# Antibody mutations at the interface with a urease-associated protein

The target is a bacterial urease-associated protein.

Target sequence: MALELRPNCEGCDKDLPPAATDAMICSYECTWCSACVDRLRNVCPNCGGGFVPRPIRPATEWRPGLSVAQRPASTRRVHMSFSWVQAQELSAALAGIDPAAR

Starting antibody Fv, numbered sequentially along each chain: VH: QVQLVQSGAEVKKPGASVKVSCKASGYTFTEYDMNWVRQATGQGLEWMGGMMVGVGIAGYAQKFQGRVTMTTNTAISTAYMELSSLRSEDTAVYYCVRPGGRFVEDDDDDDNVPWGQGTLVTVSS VL: QSVLTQPPSASGTPGQRVTISCSGSSSDGGGYVFSWYQQLPGTAPKLLIYSNDERPSGVPDRFSGSKSGTSASLAIGGLQSEDEADYYCAASYPDSDDDHVFGGGTRLTVL

The two are predicted to dock like this:
Amino acid sequence: MALELRPNCEGCDKDLPPAATDAMICSYECTWCSACVDRLRNVCPNCGGGFVPRPIRPATEWRPGLSVAQRPASTRRVHMSFSWVQAQELSAALAGIDPAAR
Amino acid sequence: QVQLVQSGAEVKKPGASVKVSCKASGYTFTEYDMNWVRQATGQGLEWMGGMMVGVGIAGYAQKFQGRVTMTTNTAISTAYMELSSLRSEDTAVYYCVRPGGRFVEDDDDDDNVPWGQGTLVTVSS
Amino acid sequence: QSVLTQPPSASGTPGQRVTISCSGSSSDGGGYVFSWYQQLPGTAPKLLIYSNDERPSGVPDRFSGSKSGTSASLAIGGLQSEDEADYYCAASYPDSDDDHVFGGGTRLTVL
């Protein structure tokens, strides 16, 4: 199963197309822009884990069958269901703990 | 089926505190957050705060910071909202609201947002 | 302070299409993700639209939401007498003191 490229930041609804360099993902593939991840202090409010930059899926088919055209991004927009205050309180509790130790 | 059942109406004097309970059933209590919203008579809705139930962490609207405490007892699937230093303008119906679940592996859960029946709190001098 | 402005009232006749606007301030920063709630007289509110334009299960497709910049719109097609209710928009503002904001509400009357 390949990484699902999601179309938007869950926090601010910013578009994060496949080529976006500021898309970040957590281990459950929640997708946030880098500005929102900074506000979260690298604490995913859905799982409590850290974020990494989302890999770029190439537009060019360098290897047969592997490109954005052949494996397109999801069109399902997802948004956080909780408030920023709740998310930031979780961040305050966890940000001082290295993600590997969480 | 999912239900949120709140404690009964309360009458309080200014300066007192009130603690409203919200008992949840029909779902795994710790997998969802719980929010509190109030509505003064004939007025609009006002978000007070919410709790990430599984981890026991609450966040409060700035207007209520310092006067509100949100807690849970997970053994009985119950959320609580306590508001202190009551004033007449705190007279309102108080609702618990379960937002949609993003953490649950079933994506269909994010559109189910049950509300409690409401608890009228009257503050009169 | 962040404010969501709705008209205080709206009206229509059965079968018509009615829209209710919700205007936010552009000065608050961040994205606006809107939801809509319906409150029938004497009842708790009910989620009608989330994520700007998504309908929960059980909400008829004659209800639709849309977003344009910092503003949102709720459209009700094929208006029915049971649609007479108060309607609230709501949005989250991540860069502001007002984390989760409701509009003032719109009283819809079905004539």

Every structure and every effect on binding described here comes from a model's predictions, not from measurement.

## The VL loops

What does VL V33I, in CDR-L1, do to the starting design?

Result: Predicted affinity rises. Val33 rests against target Asp13 and His79, while Ile33 keeps only the His79 contact. Isoleucine retains valine's branching near the backbone and adds one carbon, which may fit the histidine ring better, although the contacts alone do not explain the gain. This variant becomes the best design so far.

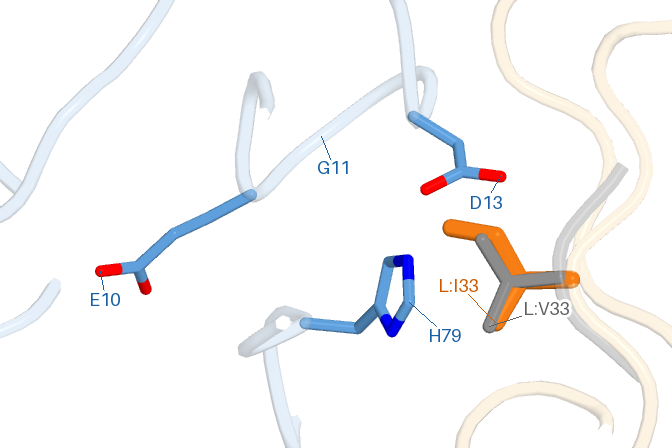
VL V33I near target Glu10, Gly11, Asp13 and His79, with the old side chain gray, the new one orange and target residues blue. These views use one predicted model apiece and draw its polar contacts as dashes; the text counts only contacts that most of the models share.

How does VL P94D, in CDR-L3, compare with the best design so far?

Result: The mutation is predicted to be severely damaging. Pro94 lies against target Cys12, and its backbone hydrogen-bonds to target Arg39. With aspartate, the model cannot place the antibody reliably. Trading a rigid, nonpolar ring for a charge may unsettle the loop in this particular design, even with an arginine nearby. Pro94 stays.

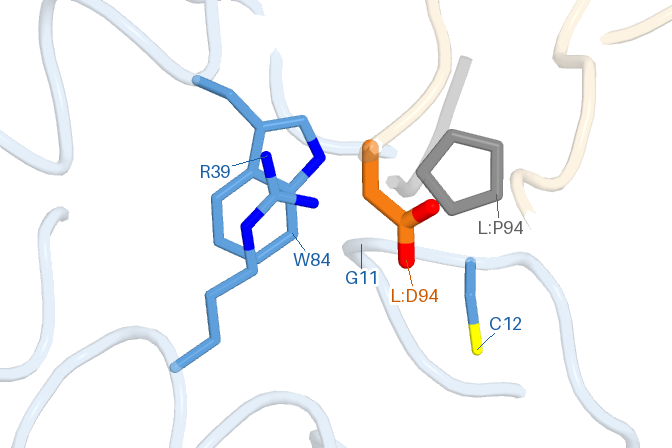
VL P94D with target Gly11, Cys12, Arg39 and Trp84.

What follows from VL S96G, in the same loop?

Result: It is predicted to be tolerated, with essentially no change. Neither serine nor glycine makes a lasting contact with the target, so removing the hydroxyl probably costs the interface little. The mutation is not kept.

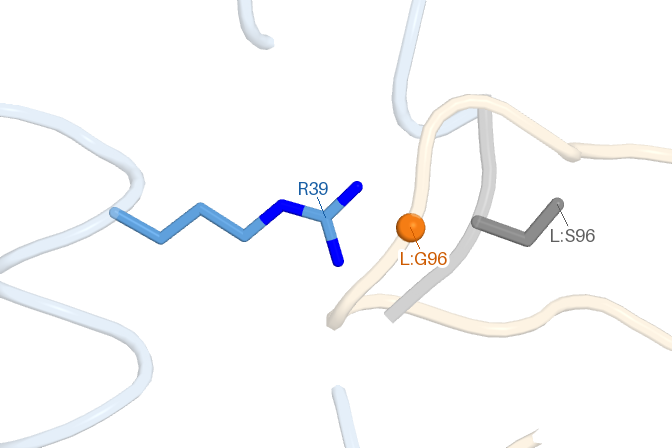
VL S96G with target Arg39.

What is the effect of VL D99N, also in CDR-L3?

Result: Predicted affinity stays about level. Asp99 touches target Ser83 and Trp84 and hydrogen-bonds to the Trp84 backbone. Neutral Asn99 still touches Ser83 but bonds to the backbone of target Phe82 as the antibody shifts.

In the new position, VH Asp33 gains a hydrogen bond to target Ser81, and VH Ile57 engages target Gln86. Meanwhile VH Trp47 leaves target Ser83, VH Met52 leaves target Leu90, and VH Gly100 loses its backbone bond to Ser81. The gains and losses appear to cancel, and Asp99 is retained.

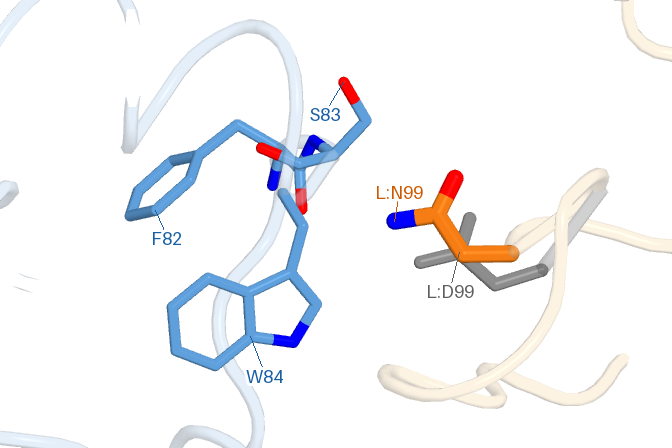
VL D99N with target Phe82, Ser83 and Trp84, the old binder laid onto the new pose.

Back in CDR-L1, how does VL I33M fare?

Result: The variant is less likely to bind, by the model. Ile33 sits against target His79, whereas the methionine variant has no dependable placement. Both side chains are hydrophobic, so shape is the likelier cause: a long, flexible chain may hold this spot less well than compact valine or isoleucine. Ile33 remains.

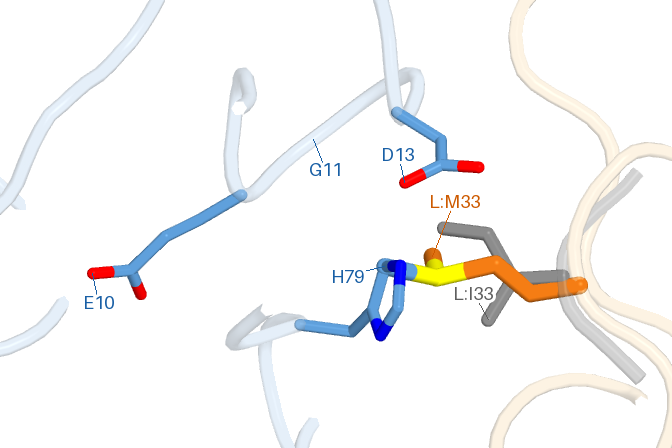
VL I33M with target Glu10, Gly11, Asp13 and His79.

## The VH loops and their VL neighbors

What happens with VH D33M + VH G50Y + VL P94V?

Result: Predicted affinity falls sharply, and the complex becomes uncertain. Beforehand, VH Asp33 in CDR-H1 grazes target Phe82 and Gln86, VH Gly50 in CDR-H2 grazes Gln86, and VL Pro94 meets target Cys12 and Arg39. A tyrosine ring could crowd Gln86, but the lost charge and the lost proline could matter too. None of the mutations is kept.

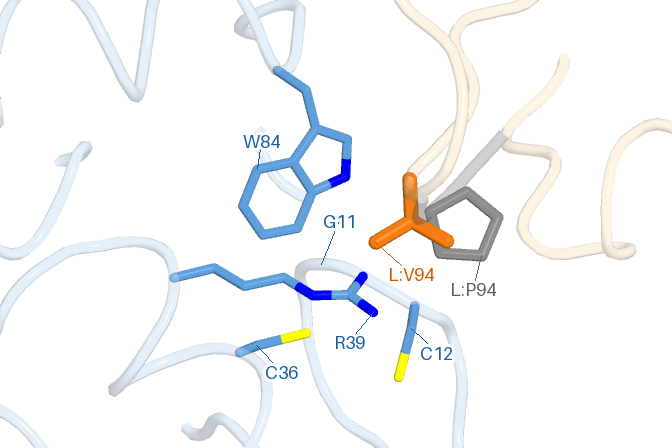
VL P94V with target Gly11, Cys12, Cys36, Arg39 and Trp84.

How does the interface respond to VH G50K + VH G100F + VL G31A?

Result: This combination is predicted to be highly damaging, leaving no trustworthy binding arrangement. VH Gly50 lies just beside target Gln86, the backbone of VH Gly100 in CDR-H3 hydrogen-bonds to target Ser81, and VL Gly31 in CDR-L1 brushes target Cys12. Replacing glycine adds bulk and restricts the backbone, but this variant cannot show which site objects. It is set aside.

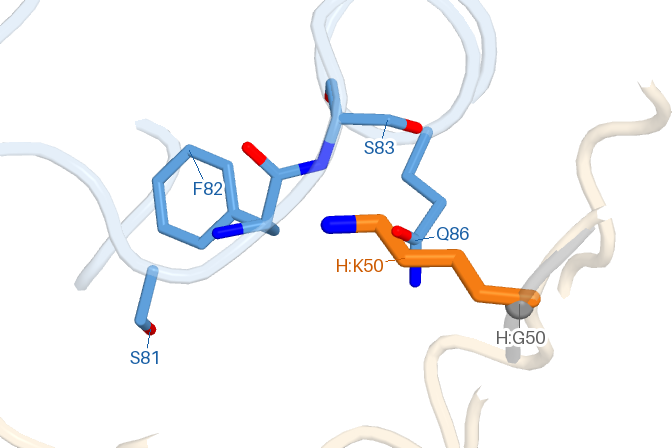
VH G50K with target Ser81, Phe82, Ser83 and Gln86, the variant laid onto the earlier design's pose.

What comes of VH M52I + VH G59L + VH F103I?

Result: By the model, binding becomes far less likely, and no clear docking emerges. In CDR-H2, Met52 reaches target Phe82, Gln86 and Leu90, while Gly59 skims target Val85, Gln86 and Glu89. In CDR-H3, Phe103 leans on target Tyr28. Isoleucine at 52 may lack reach, or leucine at 59 may press into the target helix, but the effects cannot be separated. The best design so far is unchanged.

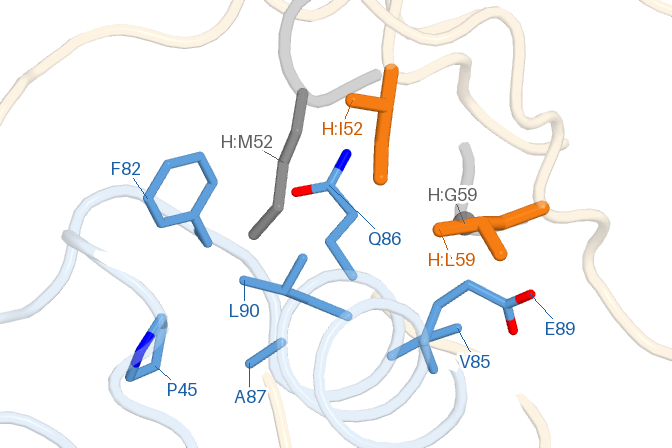
VH M52I + VH G59L with target Phe82, Val85, Gln86, Glu89 and Leu90.

What does VH F103L do on its own?

Result: The model finds it tolerated, with little difference either way. Leucine gives up phenylalanine's contact with target Tyr28, while the framework residue VH Trp47 picks up target Val85. The aromatic pairing therefore seems either dispensable or easily offset. Phe103 stays.

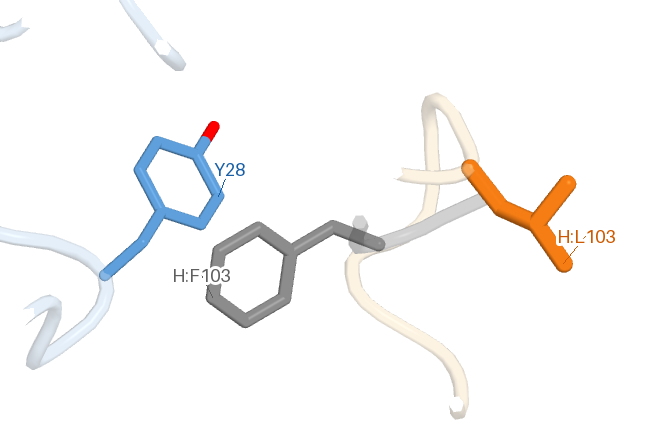
VH F103L with target Tyr28.

Where does VH P99A + VL G31I + VL I33L leave the design?

Result: Predicted affinity drops steeply, and the model no longer settles on a complex. VH Pro99 in CDR-H3 has only a glancing contact with target Ser81, as VL Gly31 does with target Cys12, while VL Ile33 lies against target His79. Leucine, like methionine, lacks branching next to the backbone, which may matter at position 33. A looser CDR-H3 or crowding at position 31 is also plausible. The variant is dropped.

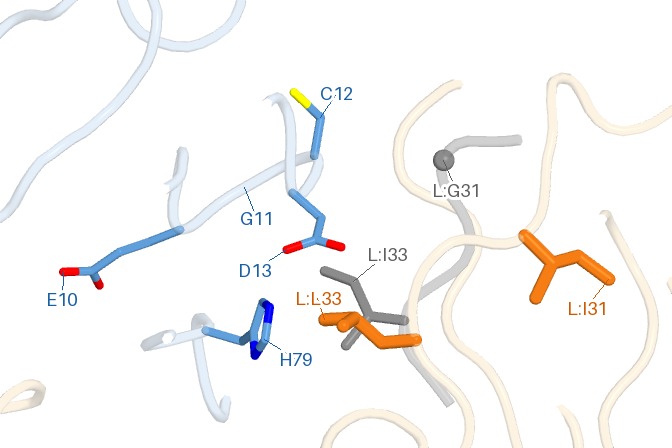
VL I33L + VL G31I with target Glu10, Gly11, Cys12, Asp13 and His79.

What is the effect of VH G50R alone?

Result: It is predicted to be very damaging. Gly50 only just reaches target Gln86, and with arginine the antibody cannot be positioned with confidence. Together with the tyrosine and lysine variants, this suggests too little room for a large side chain. A residue with hardly any contact can still matter by leaving space. Gly50 is retained.

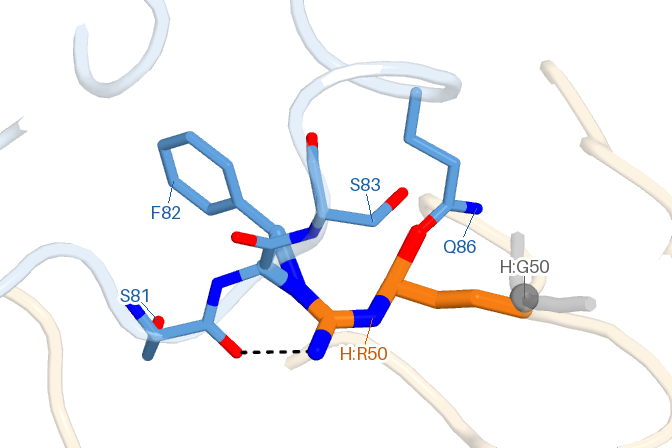
VH G50R with target Ser81, Phe82, Ser83 and Gln86.

How does VH D33E + VH R102D + VL D97F compare?

Result: The variant is much less likely to bind, by the model, and its placement is unreliable. VH Arg102 in CDR-H3 forms a salt bridge with target Glu10 and touches target Asn46 and Val78, though it also sits near the positive target Arg6. Aspartate would reverse that charge beside Glu10, making it a reasonable suspect. However, VH Asp33, bordering target Phe82 and Gln86, and VL Asp97, bordering target Val85, change at the same time. Nothing is carried forward.

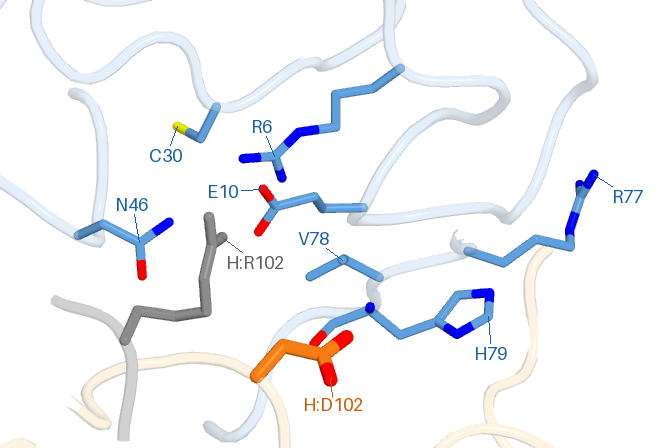
VH R102D with target Arg6, Glu10, Asn46 and Val78, the variant laid onto the earlier design's pose.

## Around the target stretch from His79 to Leu90

What does VH M52F do in CDR-H2?

Result: Predicted affinity rises markedly. Phe52 keeps methionine's contacts with target Phe82, Gln86 and Leu90 and adds target Ala87. A broad, rigid ring probably fills this largely nonpolar patch, where a target loop runs into a helix, better than a flexible chain does. VH Trp47 also gains target Val85.

The gain comes despite the loss of hydrogen bonds from VH Gly100 to target Ser81 and from VL Asn52 to target Asp13, and of a salt bridge from VL Asp95 to target Arg39. This is now the best design so far.

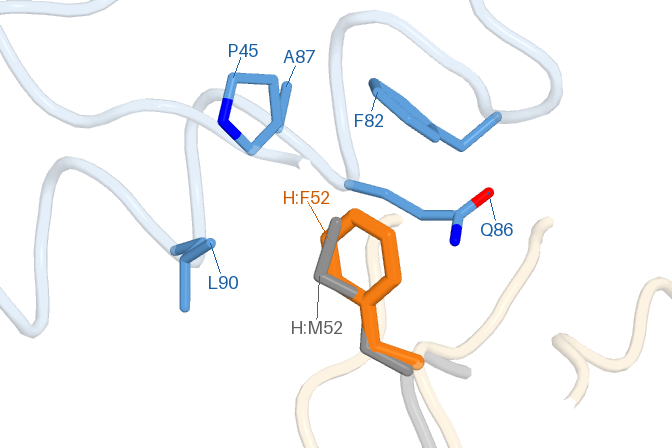
VH M52F with target Phe82, Gln86, Ala87 and Leu90.

With Phe52 in place, what follows from VH G100R in CDR-H3?

Result: The mutation is predicted to be advantageous. Gly100 by now only brushes target Ser81. Arg100 lies along that serine, restores the backbone hydrogen bond to it, and also bonds to the backbones of target His79 and Met80. Arginine's reach and hydrogen-bond donors plausibly suit a loop with exposed carbonyl groups. The mutation is carried forward.

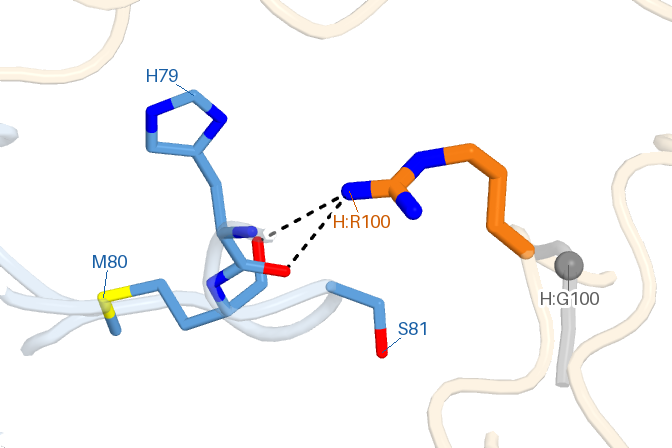
VH G100R with target His79, Met80 and Ser81.

What happens with VH G54N + VL P94D + VL H100Y?

Result: By the model, this variant is more likely to bind. VH position 54, in CDR-H2, makes no persistent target contact before or after. VL Pro94 touches target Cys12 and Trp84 and bonds to Arg39 through its backbone, whereas Asp94 merely grazes Arg39. In the same loop, VL Tyr100 meets target Ser83 more lightly than histidine does.

VL Ser92 gains a hydrogen bond to the target Trp84 backbone, while VL Asp99 loses its own bond there and its contact with Ser83. VH Arg100 loses its backbone bond to target Ser81. These contacts do not readily explain the gain, and no single mutation can be credited. P94D, so damaging earlier, is accommodated here, so its effect apparently depends on the surrounding sequence. All three mutations are kept.

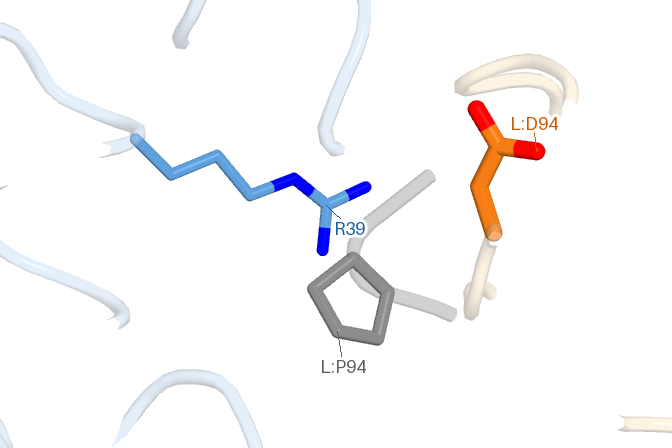
VL P94D with target Arg39, the old binder laid onto the new pose.

How does VH F52P + VH R100E + VL S51G fare?

Result: Predicted affinity falls a long way. VH Pro52 has none of phenylalanine's contacts with target Phe82, Gln86, Ala87 and Leu90. VH Glu100, which cannot donate hydrogen bonds as arginine does, loses the target His79 and Met80 backbones and only skims Ser81. In CDR-L2, VL Gly51 bonds to target His79 through its backbone but lacks serine's close packing there.

VH Val104 also leaves target Tyr28, Cys30 and Asn46. New contacts from VH Asn35 and Trp47 to target Gln86, and from VH Phe103 to Cys30, do not appear to compensate. The losses at VH 52 and 100 are likely contributors, though neither is isolated. The variant is not kept.

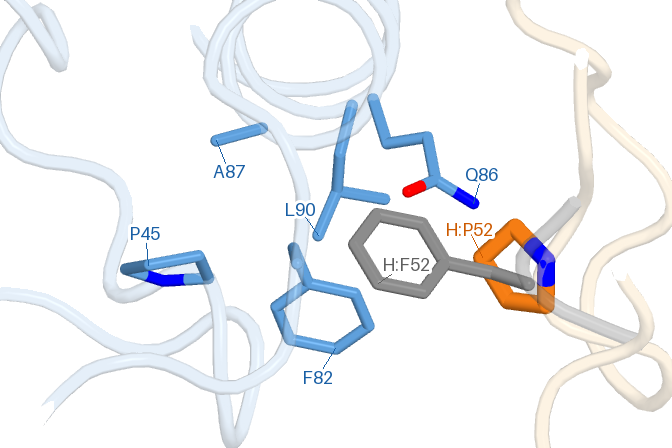
VH F52P with target Phe82, Gln86, Ala87 and Leu90.

## The interface as a whole

The best design overall carries VH M52F + VH G54N + VH G100R + VL V33I + VL P94D + VL H100Y. Its interface is modelled with confidence, and its predicted affinity is far above that of the starting design.

Final sequence: VH: QVQLVQSGAEVKKPGASVKVSCKASGYTFTEYDMNWVRQATGQGLEWMGGMFVNVGIAGYAQKFQGRVTMTTNTAISTAYMELSSLRSEDTAVYYCVRPRGRFVEDDDDDDNVPWGQGTLVTVSS VL: QSVLTQPPSASGTPGQRVTISCSGSSSDGGGYIFSWYQQLPGTAPKLLIYSNDERPSGVPDRFSGSKSGTSASLAIGGLQSEDEADYYCAASYDDSDDDYVFGGGTRLTVL

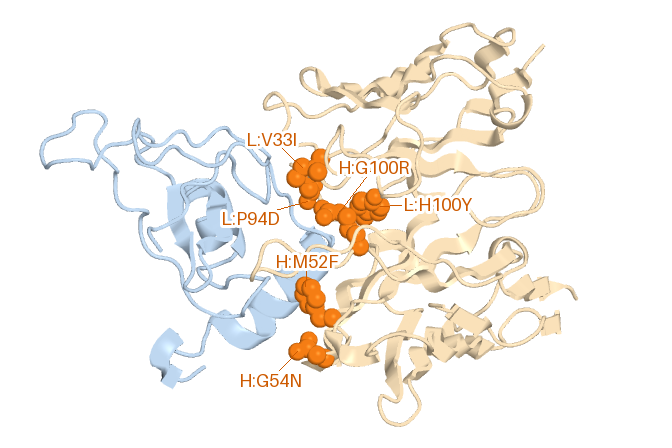
The whole final complex, with the target pale blue, the binder pale orange and side chains that differ from the start as orange spheres.

The predictions favor a binder that follows the target from His79 to Leu90. The clearest preference is for phenylalanine at VH 52, covering target Phe82, Gln86, Ala87 and Leu90, with hydrophobic VH Trp47 and Ile57 alongside. The preceding target loop suits a long hydrogen-bond donor, arginine at VH 100. Target His79 suits a compact, branched isoleucine at VL 33, with the small, polar VL Ser51 beside it.

Around this core, the final model pairs VH Arg102 with target Glu10, VL Lys67 with target Asp13, and VL Asp98 with target Arg39, while VH Val104 covers target Tyr28, Cys30 and Asn46. None of these is tested alone, so their importance is less certain. VL 96, VL 99 and VH 103 each tolerate the substitution tried singly.

The predictions argue against large side chains at VH 50 and methionine at VL 33. More tentatively, because the evidence comes from combined mutations, they disfavor proline or isoleucine at VH 52 and acidic residues at VH 100 and 102. They favor aspartate at VL 94 only as part of the later combination, so a change there needs to be judged within the design that carries it.